Mutations in an antibody Fv against a Rhizobium DUF982 protein

The target was a DUF982 domain-containing protein from Rhizobium: MIQQNRAGFEPLVLVVPGEQTYRRVASLRQAAEALLIAWPSDDGEEYMDAVKTCFDAMQGKLTAVEARAAFVRAAVEAGLPIIAMVASAGEIDSRGPERRFRR

The starting Fv was: VH: QVQLVQSGAEVKKPGASVKVSCKASGYTFTDYFIHWVRQAPGQGLEWMGWIFPGDGETNYAQKFQGRVTMTRDTSISTAYMELSRLRSDDTAVYYCARIAVFNDPDDGNTGDYWGQGTLVTVSS VL: DIQMTQSPSSLSASVGDRVTITCRASQSVGSALNWYQQKPGKAPKLLIYAASNLDSGVPSRFSGSGSGTDFTLTISSLQPEDFATYYCQQLLSRPHTFGQGTKVEIK

A model of the two together, with the target as the first chain:
Amino acid sequence: MIQQNRAGFEPLVLVVPGEQTYRRVASLRQAAEALLIAWPSDDGEEYMDAVKTCFDAMQGKLTAVEARAAFVRAAVEAGLPIIAMVASAGEIDSRGPERRFRR
Amino acid sequence: QVQLVQSGAEVKKPGASVKVSCKASGYTFTDYFIHWVRQAPGQGLEWMGWIFPGDGETNYAQKFQGRVTMTRDTSISTAYMELSRLRSDDTAVYYCARIAVFNDPDDGNTGDYWGQGTLVTVSS
Amino acid sequence: DIQMTQSPSSLSASVGDRVTITCRASQSVGSALNWYQQKPGKAPKLLIYAASNLDSGVPSRFSGSGSGTDFTLTISSLQPEDFATYYCQQLLSRPHTFGQGTKVEIK
């Protein structure tokens, strides 16, 4: 149950305002910390949904994948860019539009 | 495993400054917020602010804005809190902490960890 | 700032008693609430995170409930080692304020 919730949080990088500072978010804990401790506002509709969804995922009521999706919507609402990590060799098949950054 | 070790007690006069250190070990220092919380003798806990060591970003409670500076040195995994223009009502134990919003029992890196506290006494 | 008000400020109870401590927020904090235990001369220790989740290694006699503005910490059967001061903390908004504390004394 807990393992299932954690396994679904694919890593992302949040670009923090000001200088191009990058903050890695790769777990429910890191998402919750970004939302609760360091988010630029605390009253957006997507922000509130992401907070609730992260807590529901911590309790096993939702998956980490669902919490991550809610987190991304909150970042878009707040104007915070997100960079998704792309698998190198053996790239996982992806059929939808997505933003990818390589090093 | 995770450990936060603070500098020793200090006695200061009003008007001086104090700088308390908090050395972290057992985890990736740059990945977790460090909070500073103080407690006056016989009183409750008071949140002062945080620093994110990965980028140096800080946020201070308005009460301390202008008097507190939180910094870090990532080469020695150490956070610092400096409080200036000390008054007698700044006498307190100062804690550094990794405050948990989530704790996974199967991952020790998600837990709540506090330093041992640093007593700062401000007296004439 | 979100104000956190605990009740009672102190209480005395006997071993085996059920103890209830409340924490009220001046505005909703959802489930973003932690409970801590602090013994004299020691740093606080997390008991409950996210209003109702027991931290690892905390005895099952401790439980948390509530959401929004009203929260409760319950000790189902008080033990001698539970003599301490208990604090709630909200984590939704900065500053991340604490309640003023509840001192539990064992008769």
């Amino acid at each position: 149950m807990i393992q299932q919730n954690r396994a679904g949080f694919e890593p992302l990088v949040l670009v923090v305002p000001g200088e191009q500072t990058y903050r890695r978010v790769a777990s429910l804990r890191q998402a919750a910390e970004a939302l609760l401790i360091a988010w630029p506002s605390d009253d957006g509709e997507e922000y509130m949904d992401a907070v609730k969804t992260c807590f529901d995922a911590m309790q096993g009521k939702l998956t980490a994948v669902e919490a991550r999706a809610a987190f991304v919507r909150a970042a878009v609402e707040a104007g915070l860019p997100i960079i998704a990590m792309v698998a190198s060799a053996g790239e996982i098949d992806s059929r939808g539009p997505e933003r990818r950054f390589r090093r | 495993q995770v450990q936060l070790v603070q500098s020793g007690a200090e006695v200061k006069k009003p008007g001086a400054s104090v700088k308390v250190s908090c050395k972290a070990s057992g985890y990736t220092f740059t990945d977790y917020f460090i909070h500073w919380v103080r407690q006056a003798p016989g009183q409750g806990l008071e949140w002062m602010g945080w620093i994110f060591p990965g980028d140096g970003e800080t946020n201070y409670a308005q009460k301390f804005q202008g008097r507190v500076t939180m910094t870090r040195d990532t080469s020695i995994s150490t956070a610092y809190m400096e409080l200036s223009r000390l008054r007698s009502d700044d006498t307190a134990v100062y804690y550094c902490a990794r405050i948990a919003v989530f704790n996974d029992p199967d991952d020790g890196n998600t837990g709540d960890y506090w330093g041992q506290g640093t007593l700062v006494t401000v007296s004439s | 700032d979100i104000q956190m008000t605990q009740s009672p400020s102190s209480l005395s109870a006997s071993v085996g008693d059920r103890v209830t401590i409340t924490c009220r927020a001046s505005q909703s904090v959802g489930s973003a609430l932690n409970w801590y235990q602090q013994k004299p001369g020691k740093a606080p220790k997390l008991l409950i995170y996210a209003a109702s989740n027991l931290d690892s290694g905390v005895p099952s006699r401790f439980s948390g409930s509530g959401s929004g503005t009203d929260f409760t910490l319950t000790i189902s059967s008080l033990q001698p080692e539970d003599f301490a001061t208990y604090y709630c903390q909200q984590l939704l908004s900065r500053p991340h304020t604490f309640g003023q504390g509840t001192k539990v004394e064992i008769k």

All structures were computed, and each change in binding reflects how a predictive model rated that variant's interface, not a measurement. Residues are numbered sequentially along each chain, with H: and L: marking the heavy and light chains and target residues left unprefixed.

Round 1. The combination of H:Asn109Ser, L:Leu92Phe and L:Arg94Gln was predicted to impair binding. In the starting design, L:Leu92 lay against Tyr47, L:Arg94 hydrogen-bonded to the backbone of Ile37 and Trp39, and H:Asn109 had no steady contact. The variant could not be placed reliably, so the loss of the arginine's bonds was only a possible cause.

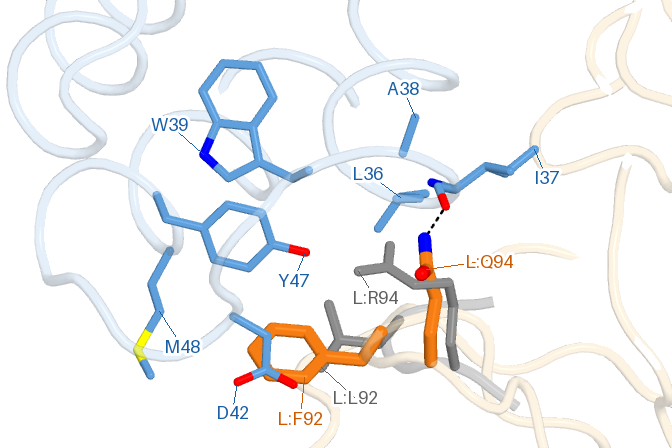
L:Leu92Phe and L:Arg94Gln near Ile37, Trp39 and Tyr47, with old side chains in gray, new ones in orange and target residues in blue. Dashes in these pictures mark polar contacts in a single prediction; the text follows the consensus of the predictions, so the two can differ.

Round 2. With L:Ala32Asp, predicted affinity decreased sharply from that of the start. The alanine had only grazed Leu36, and the variant had no dependable binding mode. A carboxylate was probably costly to bury beside this nonpolar residue.

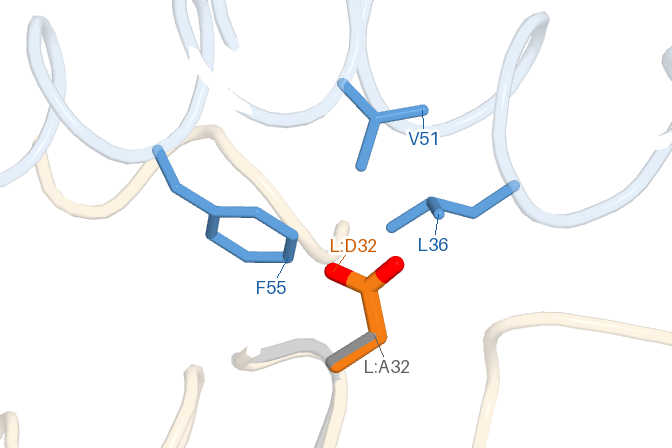
L:Ala32Asp laid onto the earlier pose, beside Leu36, Val51 and Phe55.

Round 3. L:Leu92Val was predicted to be harmful. The resulting complex was uncertain, but the shorter valine may have failed to reach Tyr47 as leucine had.

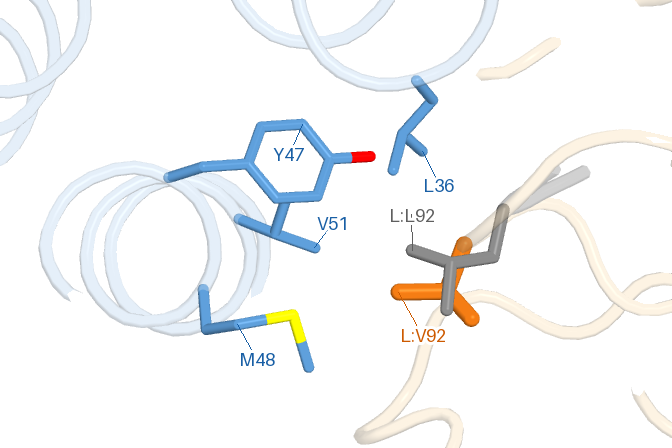
L:Leu92Val with Leu36, Tyr47, Met48 and Val51.

Round 4. Together, H:Val101Phe, L:Ala50Leu and L:Arg94Trp were expected to reduce affinity greatly. H:Val101 had nestled among Ala32, Glu33, Leu36 and Ile37 on a target helix, and L:Ala50 had rested on Phe55. Crowding at these small residues or removal of the arginine could have been responsible, although no reliable geometry emerged to distinguish them.

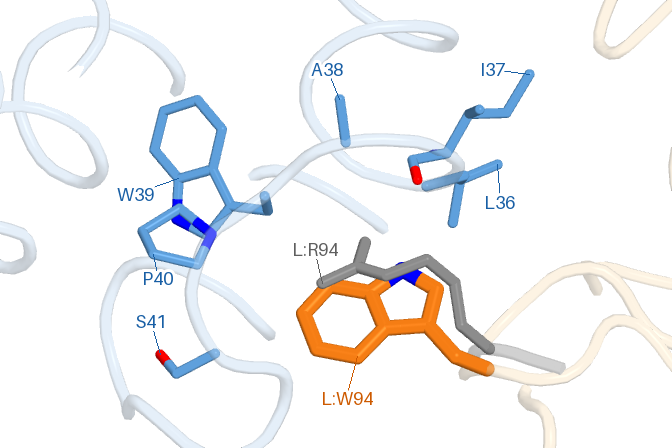
L:Arg94Trp superimposed on the earlier pose, near Ile37, Ala38 and Trp39.

Round 5. L:His96Phe was predicted to impair binding severely, leaving the starting design as the current lead. The histidine had contacted Ile37, and the variant's placement was unresolved. That contact did not explain the result, since phenylalanine ordinarily suits a nonpolar neighbor.

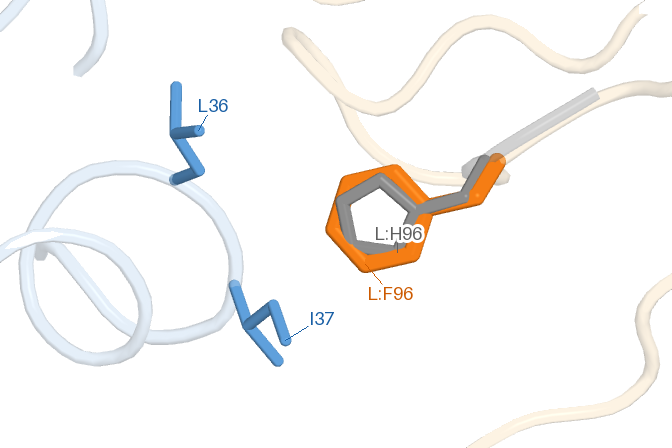
L:His96Phe laid onto the earlier pose, next to Leu36 and Ile37.

Round 6. Predicted affinity increased with H:Phe102Ile, H:Asn103Lys and L:Gly30Ile, and this variant became the current lead. H:Ile102 kept the phenylalanine's contacts with Arg29 and Met58 and added Leu28, Ala32 and Phe55. Where glycine had made no steady contact, L:Ile30 lay across Met48, Val51, Lys52 and Phe55. H:Lys103 only brushed Met58. Elsewhere, L:Tyr49 reached Met58 and L:Leu92 gained Val51 and a backbone hydrogen bond to Tyr47, while H:Asp104 lost its salt bridge to Arg6. Wider coverage of the largely nonpolar helical surface was the likely benefit, but no mutation was isolated.

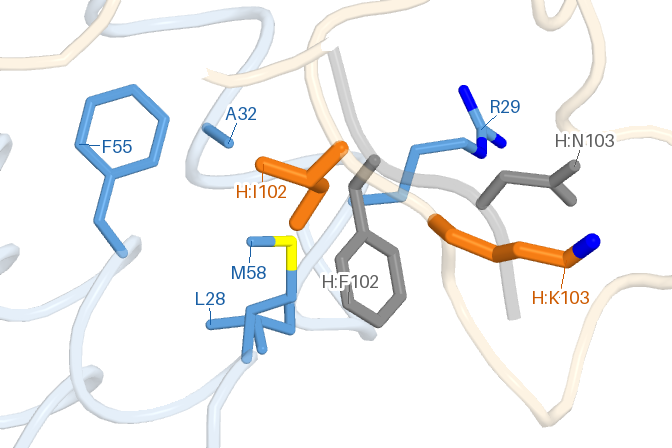
H:Phe102Ile and H:Asn103Lys with Leu28, Arg29, Ala32, Phe55 and Met58.

Round 7. Applied to the new lead, H:Ile102Val, L:Ala32Val and L:Leu92Phe were predicted to be harmful. The shorter H:Val102 lost Leu28, and L:Val32 kept Leu36 but left Phe55. L:Phe92 gained Met48 at the expense of Val51 and the backbone bond to Tyr47. L:Ile30 and L:Ser31 also parted from Phe55, suggesting that the first light-chain loop had been displaced.

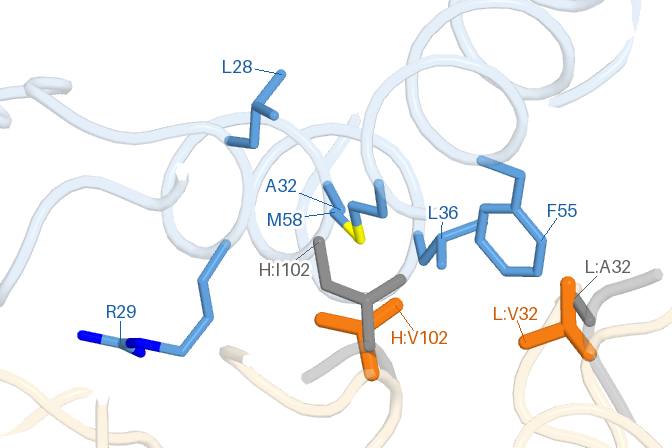
H:Ile102Val and L:Ala32Val with Leu28, Leu36, Phe55 and Met58.

Round 8. L:His96Phe, retried on the current lead, was predicted to be harmless but offered no gain and was not kept. Phenylalanine packed against Ile37, which histidine had only skimmed in this lead. H:Ile102 exchanged Leu28 for Cys54, and H:Phe33 and H:Val101 lost Glu33, so gains and losses may have cancelled. The contrast with round 5 suggested that the effect depended on the surrounding interface.

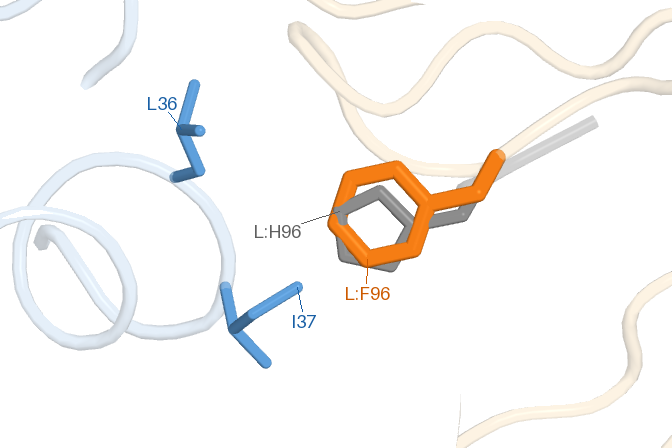
L:His96Phe beside Leu36 and Ile37.

Round 9. H:Asp55Tyr, L:Ala32Asp and L:Arg94Phe brought a large decrease in predicted affinity. They removed an acid that paired with Arg23, put a charge where alanine had met Leu36 and Phe55, and eliminated the arginine's hydrogen-bond donors. Each was a plausible liability, but the variant's contacts could not be established.

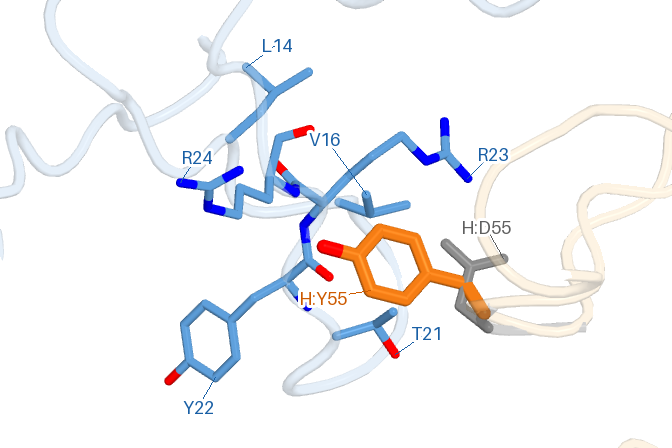
H:Asp55Tyr superimposed on the earlier pose, near Val16, Thr21 and Arg23.

Round 10. The set H:Asp31Glu, H:Val101Tyr and L:Ser31Gln was expected to reduce affinity. H:Tyr101 retained Leu36 and Ile37 but lost Ala32 and Glu33, and H:Glu31 gave up marginal contacts with Arg29 and Glu33. L:Gln31 stayed on Phe55. Because H:His35, H:Ile102 and L:Ile30 each lost a contact too, the bulky tyrosine may have disturbed the wider fit.

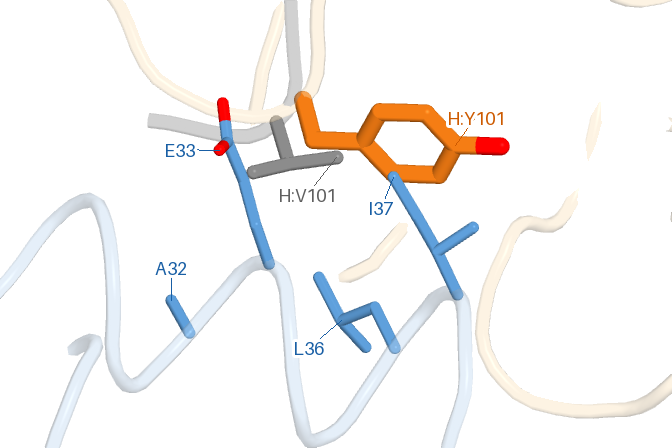
H:Val101Tyr with Ala32, Glu33, Leu36 and Ile37.

Round 11. H:Asp107Glu left predicted affinity essentially unchanged and was not adopted. The longer acid preserved the salt bridge to Arg29, lay against that residue and hydrogen-bonded to Ser27. These extra contacts brought no clear benefit on their own.

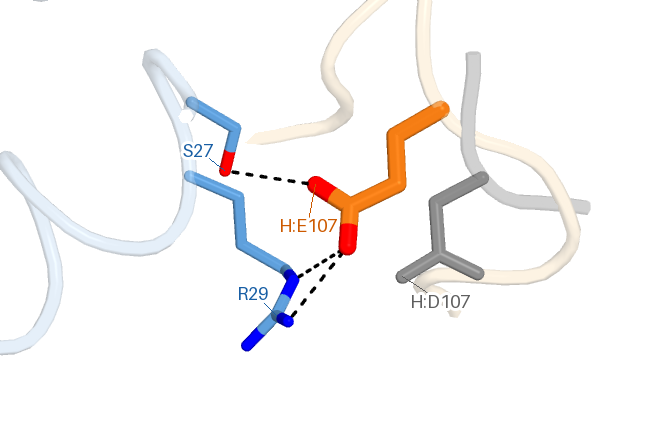
H:Asp107Glu with Ser27 and Arg29.

Round 12. Combining H:Tyr32Phe, L:Ile30Val and L:Arg94Tyr was predicted to be very harmful. H:Tyr32 had leaned on Arg29, and L:Ile30 had covered the patch around Val51. No trustworthy complex was obtained, as with every earlier replacement of L:Arg94. This pointed to its bonds with the target backbone, although other mutations always accompanied its removal.

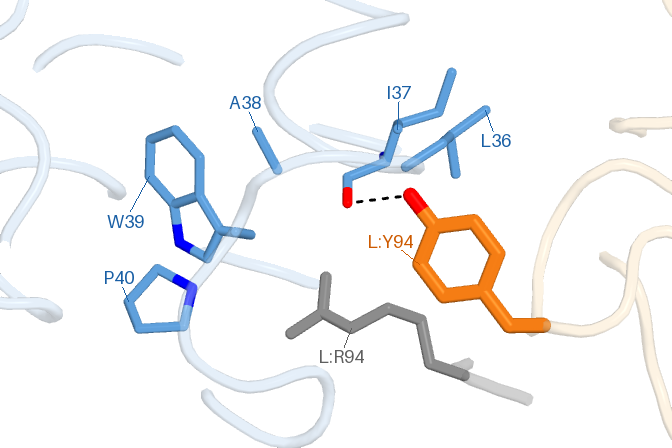
L:Arg94Tyr near Ile37, Ala38 and Trp39.

Round 13. H:Glu57Asp, H:Asp107Glu and L:His96Phe were together predicted to improve binding and were carried forward. H:Asp57 maintained the salt bridge to Arg23 with a shorter side chain, H:Glu107 again engaged Ser27 and Arg29, and L:Phe96 settled against Ile37. H:Ile102 gained Cys54, this time without losing Leu28. The latter two mutations had each been neutral on the same lead, so the gain could have come from H:Asp57 or from the combination.

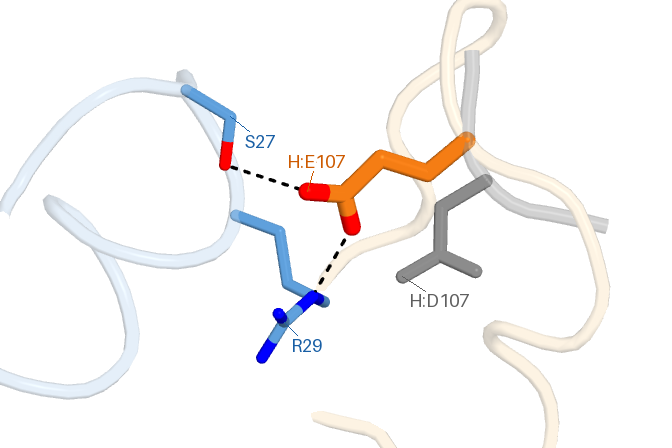
H:Asp107Glu beside Ser27 and Arg29.

Round 14. H:Val101Leu was expected to reduce affinity relative to the new lead. Leucine kept Leu36 and reached Phe55 but left Ala32, Glu33 and Ile37. The adjacent H:Ile102 lost Leu28 and Arg29, and H:Phe52 lost Arg23. Compact valine appeared to fit this helix better than larger residues, consistent with the phenylalanine and tyrosine variants.

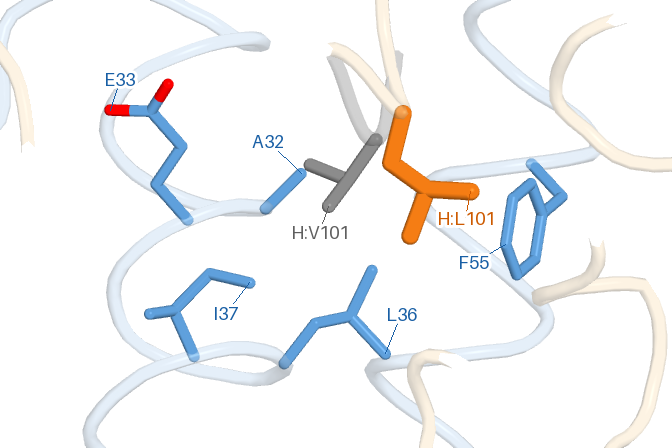
H:Val101Leu with Ala32, Glu33, Leu36, Ile37 and Phe55.

Round 15. L:Leu92Ile was predicted to be neutral, and the current lead was retained. Isoleucine kept Val51, traded packing against Tyr47 for Leu36, and formed a backbone hydrogen bond to Tyr47. The two isomers seemed to offer comparable nonpolar coverage.

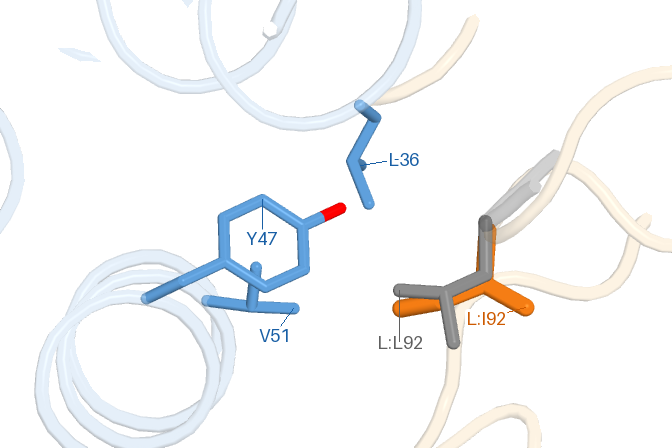
L:Leu92Ile with Leu36, Tyr47 and Val51.

Round 16. With H:Asp31Trp, L:Ile30Leu and L:Ala32Val, predicted affinity decreased steeply. H:Asp31 had been peripheral, whereas both light-chain residues had contacted Phe55. Reshaping that loop may have spoiled its fit, but the modelled complex was too uncertain to assign a cause.

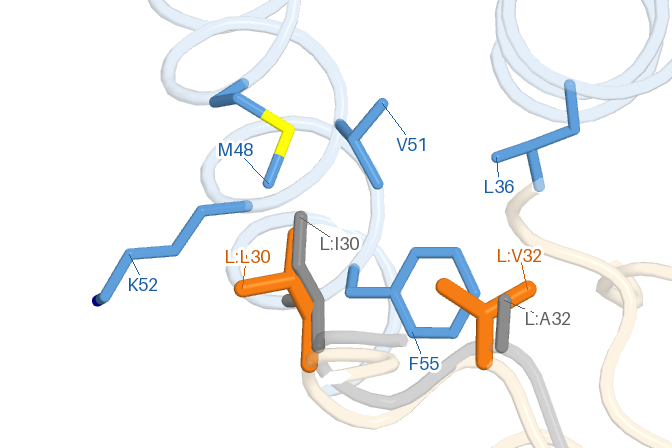
L:Ile30Leu and L:Ala32Val near Leu36, Met48, Val51 and Phe55.

Round 17. L:Leu92Phe alone was expected to enhance affinity and joined the current lead. The ring kept Tyr47, gave up Val51 and gained Leu36 and Met48, probably spanning this hydrophobic surface better than leucine. Its showing in rounds 1 and 7 may therefore have reflected the accompanying mutations or the earlier backgrounds.

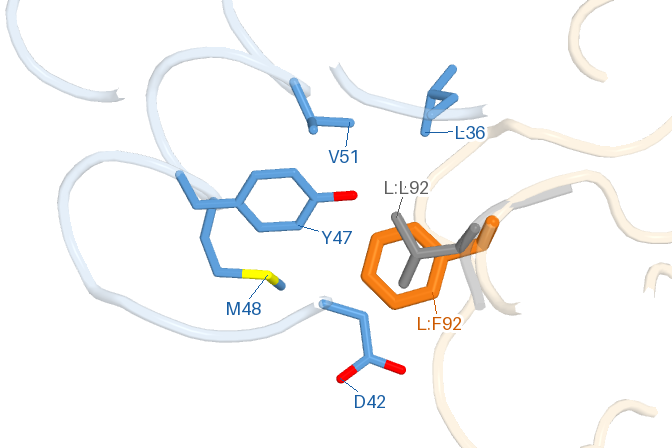
L:Leu92Phe with Leu36, Tyr47, Met48 and Val51.

Round 18. L:Ala32Phe, L:Leu91Trp and L:Ser93Asn were predicted to impair binding greatly. L:Phe32 added Val51, L:Trp91 only grazed Leu36, and L:Asn93 preserved the hydrogen bond to Asp42. However, H:Val101 lost Leu36, H:Ile102 lost Leu28 and L:Ile30 lost Met48. The added bulk may have held these established contacts apart.

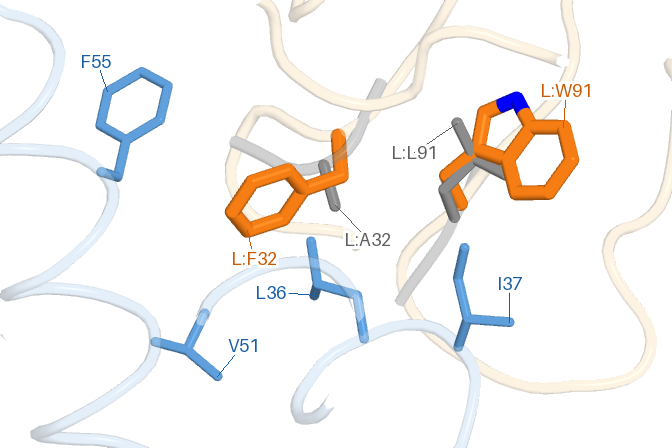
L:Ala32Phe and L:Leu91Trp with Leu36, Ile37, Val51 and Phe55.

The best design was the lead from round 17: VH: QVQLVQSGAEVKKPGASVKVSCKASGYTFTDYFIHWVRQAPGQGLEWMGWIFPGDGDTNYAQKFQGRVTMTRDTSISTAYMELSRLRSDDTAVYYCARIAVIKDPDEGNTGDYWGQGTLVTVSS VL: DIQMTQSPSSLSASVGDRVTITCRASQSVISALNWYQQKPGKAPKLLIYAASNLDSGVPSRFSGSGSGTDFTLTISSLQPEDFATYYCQQLFSRPFTFGQGTKVEIK

It carried H:Glu57Asp, H:Phe102Ile, H:Asn103Lys, H:Asp107Glu, L:Gly30Ile, L:Leu92Phe and L:His96Phe. Its predicted binding was far better than that of the start, and its interface was modelled with moderate confidence.

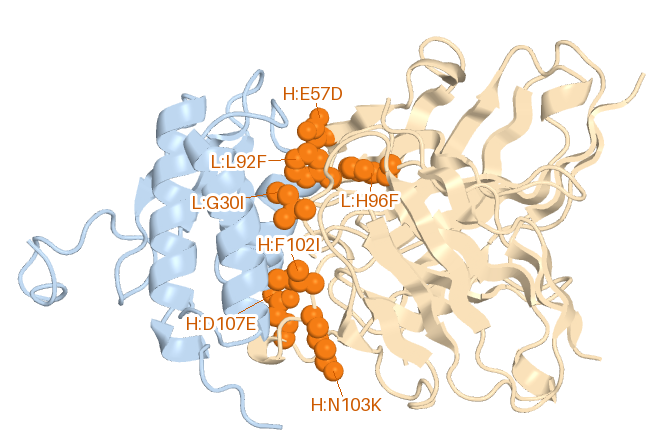
The final complex, with the target in pale blue, the Fv in pale orange and side chains that differ from the start as orange spheres.

Overall, the predictions favored closely fitted nonpolar side chains against the target's helices: valine at H:101 on Leu36 and Ile37, isoleucines at H:102 and L:30 around Phe55, a small alanine at L:32, and phenylalanine at L:92 against Tyr47 and Met48. Aromatic H:Phe33 and H:Trp50 covered Ile37 and Ala38, while phenylalanine at L:96 was tolerated only after other parts of the interface had changed. Around this core, the favored designs kept acids at H:55 and H:57 for Arg23 and at H:107 for Arg29, a hydrogen-bond donor at L:93 for Asp42, and arginine at L:94 for the backbone of Trp39. The predictions disfavored a negative charge at L:32, a larger residue at H:101 and shortening L:92 to valine. On the weaker evidence of combined mutations, they also disfavored enlarging L:Ala32 or replacing L:Arg94.